# Mutating a minibinder against a molybdopterin synthase subunit

The target is the molybdopterin synthase sulfur carrier subunit from Bacteroidota.

Target sequence: MEINLLAFGQITEITGKSAWKMVEIKDSNELIKNLEEQFPALVKMKYSIAVNKKVIQENTIINERDTIALLPPFSGG

Starting binder sequence: SVDNVDQLPESVVDVMVGLVDIVRAAAGNKYSRLEARTKRRIKSPKYSIRERLAILDRLINRAAAGEPDDAQ

Here is the predicted structure of the unmutated complex.
């Protein structure tokens, strides 16, 4: 089971890459744990996670071939 | 390190278009011209997936920095 990762903005400075793949990720809690283990600097950063087209607010099931985007916080105005 | 952009399926393009809507929801309508242009360019078959990611990243960086759509 494979999913697609996209990173944007200053997050790419932490990940060193804009796109990659991850395997064996069943839900967003597991995703976050694995990302923060791989990229410890994310622990101190504010970022949002979108699964496909929707920013998640709670633990969300992740399916094969889903696309995950790591988004920086957006400023008002 | 090397991006795996050339291994992305075409279905990722549809998600990238949807990410423009996420920017709109988060930043209000302050980037409406750039959002419209970004969607059009991401949908265009003349751009590679790598180019489409760069186009989208430009919008995201402007929204993260808080700059107006028409600022230079």

All structures and binding outcomes here are computer predictions, not laboratory measurements.

1. The first step mutates the binder from L to I at position 8, D to Y at position 57 and G to K at position 66, and is expected to reduce affinity. Loop residue 8 keeps its contact with target A19 but loses target N4. In helix 3, Y57 still rests against target F8 but trades a hydrogen bond to the target's G9 backbone for one to T12. Either loss could matter, and the starting sequence remains the working design.

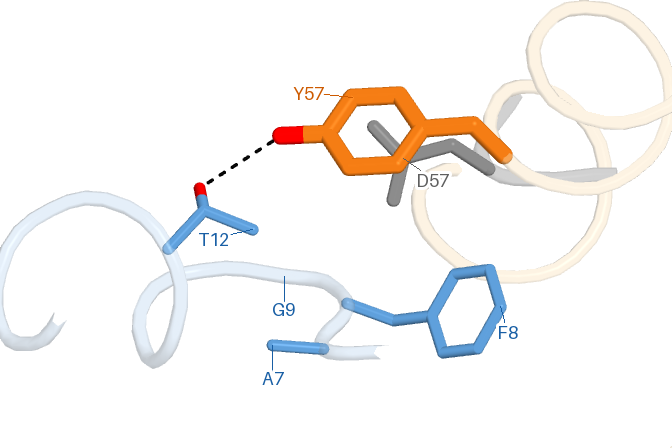
D to Y at position 57, with the old side chain gray, the new one orange, and target A7, F8, G9 and T12 blue. Each close-up shows one of several predicted models, with close polar atoms joined by dashes; the text counts only contacts that most of the models share.

2. Changing L to I at position 53 leaves predicted affinity about the same. Leucine in this helix 3 position touches target L6 and F8, whereas isoleucine, which branches closer to the backbone, reaches only L6. The site seems to tolerate either shape, and the mutation is not kept.

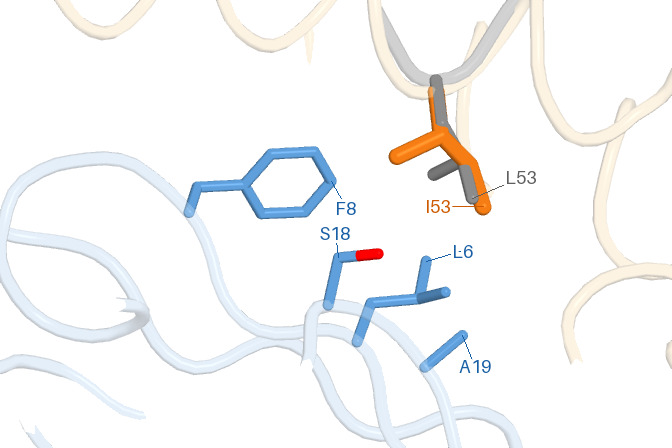
L to I at position 53, near target L6 and F8.

3. Together, P to Q at position 9, L to K at position 19 and A to T at position 65 are computed to be strongly unfavorable. The variant cannot be placed reliably on the target, so only the old contacts offer clues. Binder P9 and A65 merely graze the target, while L19 in helix 1 sits against target F8 and A69. Burying a charge on that nonpolar patch is a plausible cause, though it is not tested alone. All three are discarded.

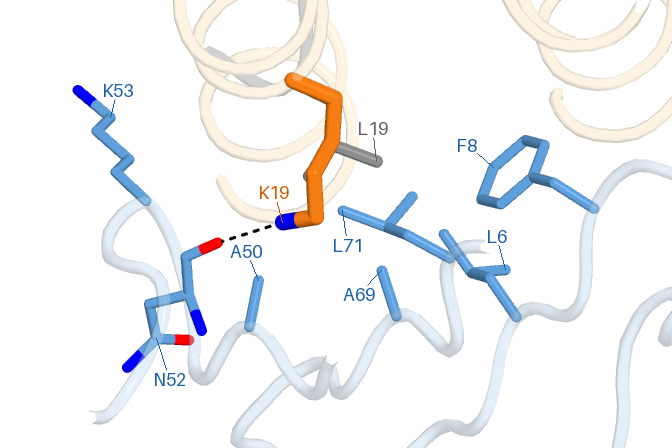
L to K at position 19, with target residues including F8, A69 and L71.

4. The mutation N to E at position 4 is expected to enhance affinity. This binder loop residue already forms a backbone-to-backbone hydrogen bond with target A19. Glutamate preserves it, lies against target W20 and adds a hydrogen bond to the backbone of target K21. The longer side chain probably fastens the loop further along the target strand. Binder P9 also gains contact with target N4, and E4 enters the working design.

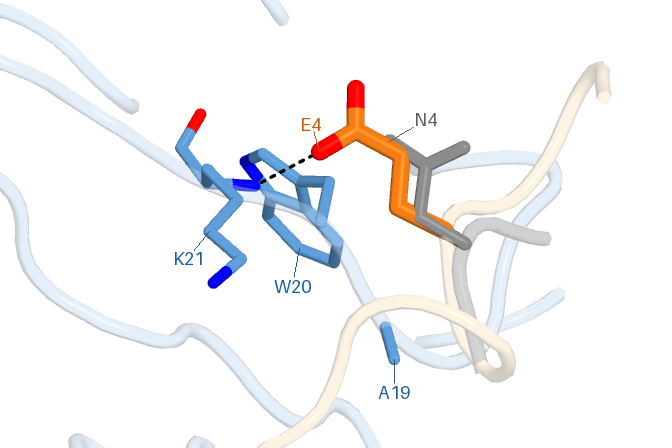
N to E at position 4, beside target A19, W20 and K21.

5. With E to Q at position 51, the binder scores level with the working design. Neither side chain makes a lasting target contact from this part of helix 3, which likely explains why removing the charge matters little. The binder keeps E51.

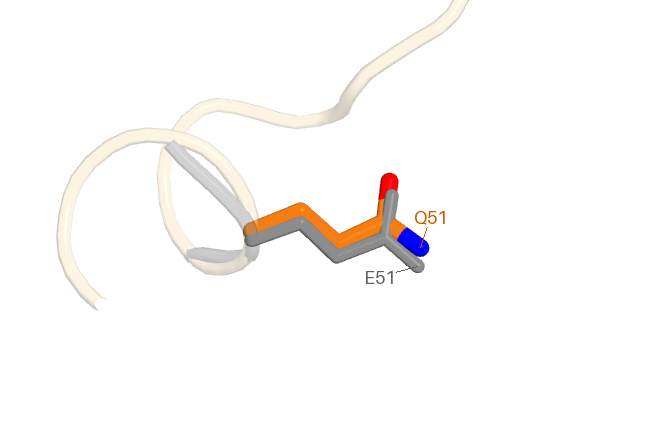
E to Q at position 51, with no target residue near enough to draw.

6. This step combines V to L at position 15, D to Y at position 57 and I to V at position 60, and scores far below the working design. Binder residues 15 and 60 keep their partners, although the smaller V60 may fill the space at target F8, P72 and F74 less well. Y57 again gives up the bond to target G9, now bonding to the backbone of target A7 and S18, and binder E4 loses its bond to target K21. The cost cannot be assigned to one mutation, and none is retained.

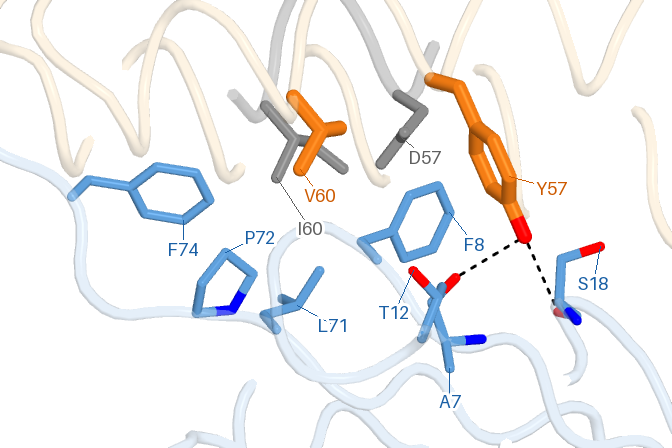
I to V at position 60 and D to Y at position 57, with target residues including A7, F8, S18, P72 and F74.

7. The mutation M to L at position 16 is computed to be neutral. Methionine has no stable target contact, and leucine only brushes target L6 and F8. Binder P9 and V12 lose some packing around target N4 and T67, apparently at little cost. The working design is unchanged.

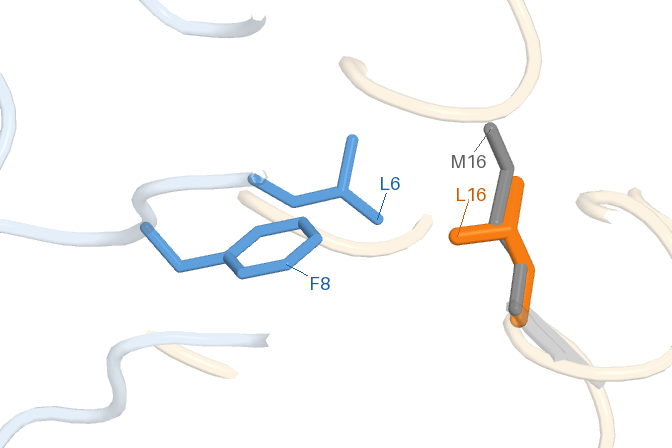
M to L at position 16, near target L6 and F8.

8. A variant with V to D at position 2, D to N at position 57 and R to I at position 62 scores above the working design and replaces it. The contacts do not explain the gain: binder residue 2 only skims the target, residue 62 makes no lasting contact, and N57 retains aspartate's contacts with target F8 and G9. A neutral amide may be easier to bury beside that phenylalanine, or binder D2 may be attracted to target K17, but neither idea is tested separately.

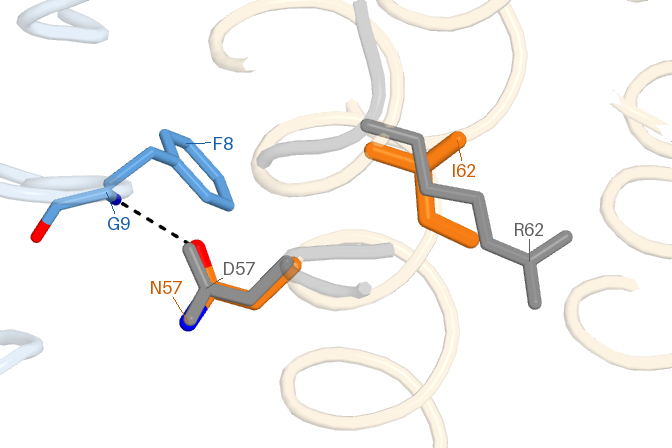
D to N at position 57 and R to I at position 62, with target F8 and G9.

9. Going from A to L at position 26 makes no appreciable difference to predicted binding. Both residues touch target F74 from helix 1. Binder I22 gains contact with target K53 while binder A63 loses its backbone bond to target S75, so gains and losses may cancel. Alanine stays.

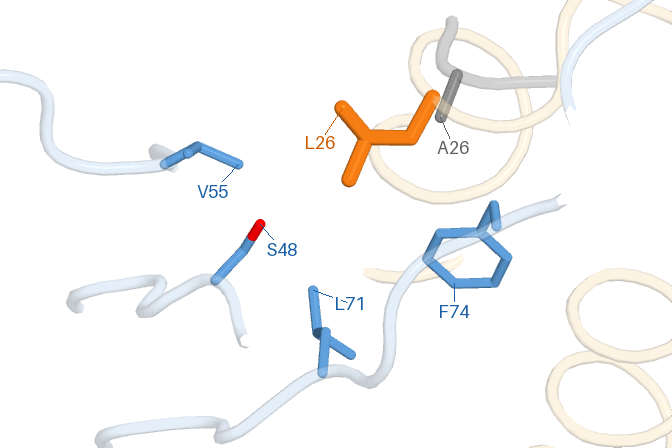
A to L at position 26, among target S48, V55, L71 and F74.

10. The single mutation I to R at position 60 is expected to reduce affinity sharply. Arginine still reaches target F8, P72 and F74, but it brings a long, charged side chain to a cluster of nonpolar rings. Binder A63 also loses its bond to target S75, and binder A64 leaves target P72, suggesting that the end of helix 3 is disturbed. The working design keeps I60.

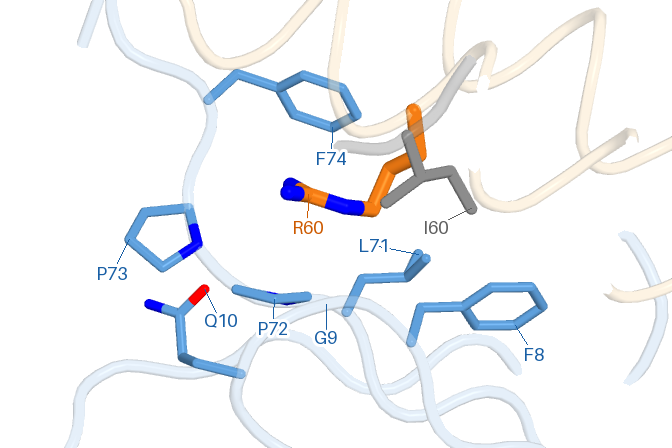
I to R at position 60, with target residues including F8, P72 and F74.

11. Next, I to L at position 60 is computed to be unfavorable. Leucine holds on to target F8 and F74 but misses P72, and binder V23 loses contact with target F74. Because leucine and isoleucine are nonpolar isomers, the result suggests that shape matters here as well as hydrophobicity. Isoleucine is retained.

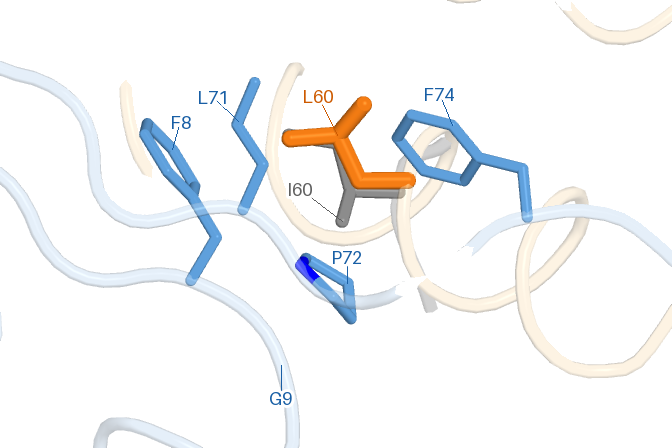
I to L at position 60, beside target F8, L71, P72 and F74.

12. Combining D to E at position 2, D to S at position 3 and V to M at position 23 is expected to hurt. Binder M23 touches target F74 as valine does, but residues 2 and 3 lose their light contact with the target. Binder E4 also loses its hydrogen bonds to target A19 and K21, and binder V5 comes off A19. A loosened N-terminal loop is a reasonable explanation, although methionine may contribute. The set is dropped.

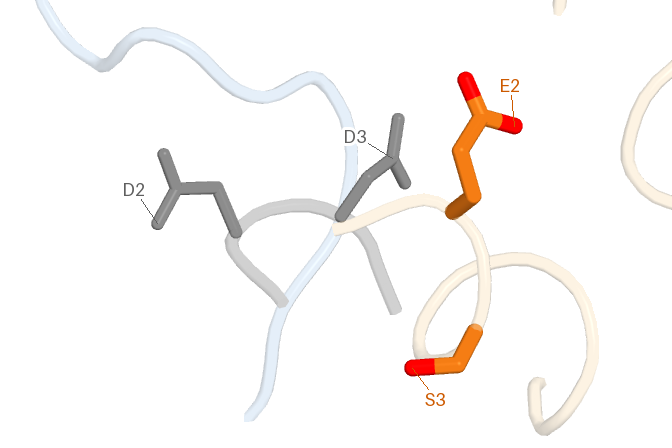
D to S at position 3 and D to E at position 2, with the old binder overlaid on the new pose and no target residue near enough to draw.

13. With A to W at position 26, A to R at position 63 and A to I at position 64, the binder scores below the working design. W26 and I64 preserve the alanines' contacts. R63, however, only grazes target F74 and lacks the backbone bond to target S75, while binder I60 also loses F74. Three larger side chains may crowd this corner, so the alanines remain.

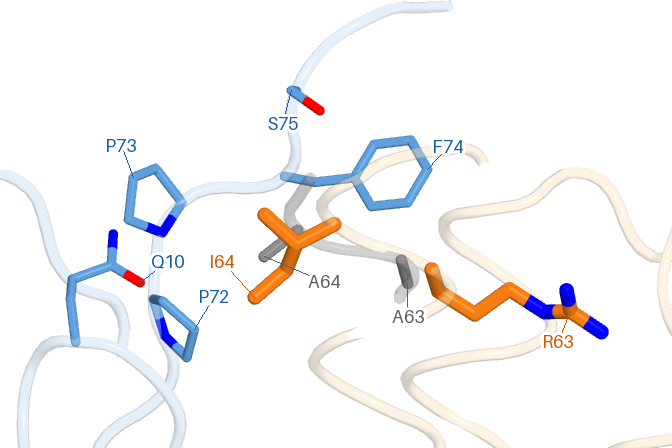
A to I at position 64 and A to R at position 63, near target P72, P73, F74 and S75.

14. Predicted affinity holds steady after E to M at position 4. Methionine keeps the backbone bond to target A19 and the contact with target W20, and it packs against target K21 in place of the hydrogen bond. A long side chain may therefore matter more here than a negative charge. The working design keeps E4.

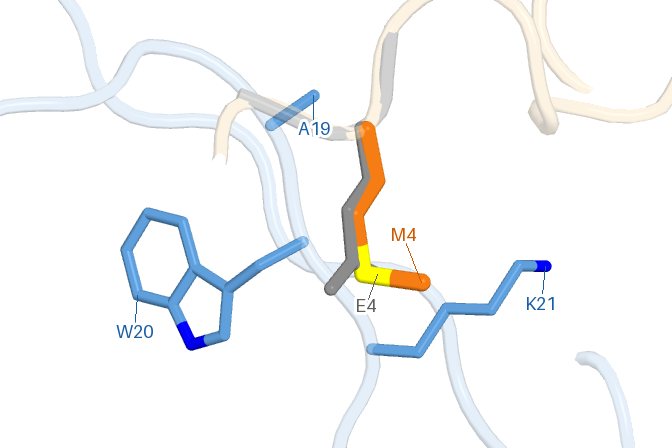
E to M at position 4, alongside target A19, W20 and K21.

15. The mutations D to N at position 3, E to V at position 4 and V to K at position 15 are together computed to be unfavorable. Binder V4 touches target W20 but lacks the bonds to target A19 and K21, and binder Q7 loses its own bond to K21. Binder K15 keeps valine's contacts with target N52 and T67 and also meets target K53, where like charges may repel. Either region could be responsible, and nothing is carried forward.

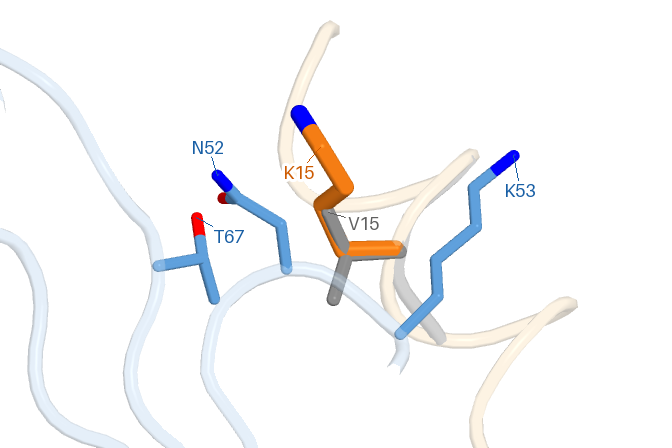
V to K at position 15, near target N52, K53 and T67.

16. Making E to K at position 4, V to L at position 5 and L to P at position 19 is expected to hurt greatly. Binder L5 still rests on target A19, but K4 loses glutamate's hold on that strand. Binder P19 keeps target F8 and exchanges target A69 for L71. Proline lacks the backbone NH that a helix uses for hydrogen bonding, so a distorted helix 1 may compound the loop's losses. The variant is set aside.

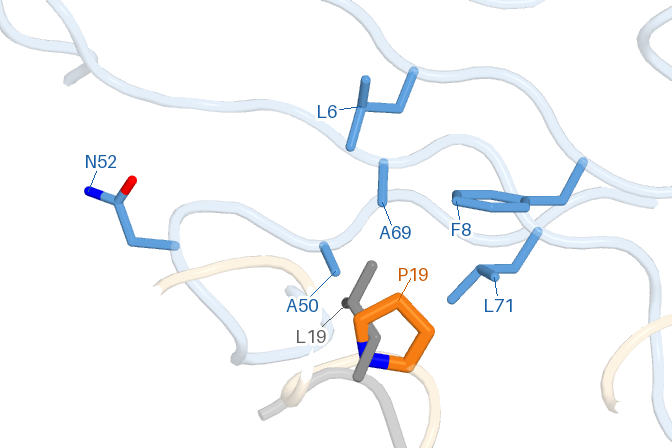
L to P at position 19, with target residues including F8, A69 and L71.

The best design is the one from step 8, which scores far above the start. It carries V to D at position 2, N to E at position 4, D to N at position 57 and R to I at position 62.

Final binder sequence: SDDEVDQLPESVVDVMVGLVDIVRAAAGNKYSRLEARTKRRIKSPKYSIRERLAILNRLINIAAAGEPDDAQ

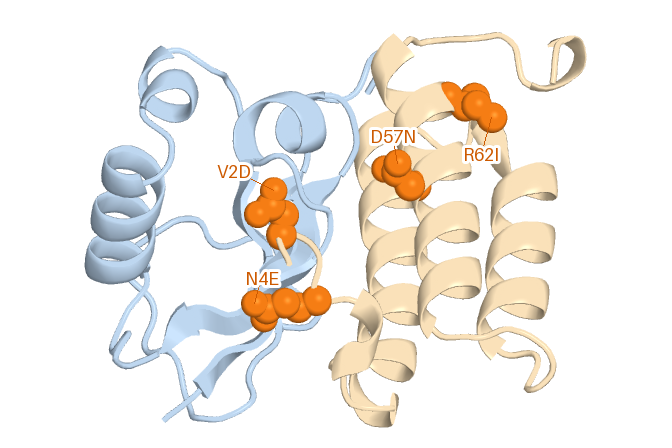
The final complex, with the target pale blue, the binder pale orange, and side chains that differ from the start as orange spheres.

The predictions favor a binder that covers the target's nonpolar surface with well-fitted hydrophobic side chains. Binder L19, L53 and L56 gather around target F8, binder V23, A26 and A63 surround target F74, and binder I60 bridges both rings and target P72. Position 60 has the clearest evidence, with isoleucine preferred over leucine and strongly over arginine. Positions 26 and 53 each tolerate another aliphatic residue.

Around this core, the predictions favor a long side chain at binder position 4, glutamate or methionine, lying along target W20 and K21 with the backbone bond to target A19 intact. The best design also has a small polar residue at 57 bonding to target G9, valine at 15, a salt bridge from D14 to target K53, and alanines at 63 and 64 whose backbones bond to target S75.

Beyond arginine or leucine at 60, the choices to avoid come from combined mutations and are less certain: lysine or proline at 19, tyrosine at 57, lysine at 15, added bulk at 26, 63 and 64 together, and changes that pull the binder's N-terminal loop away from the target strand.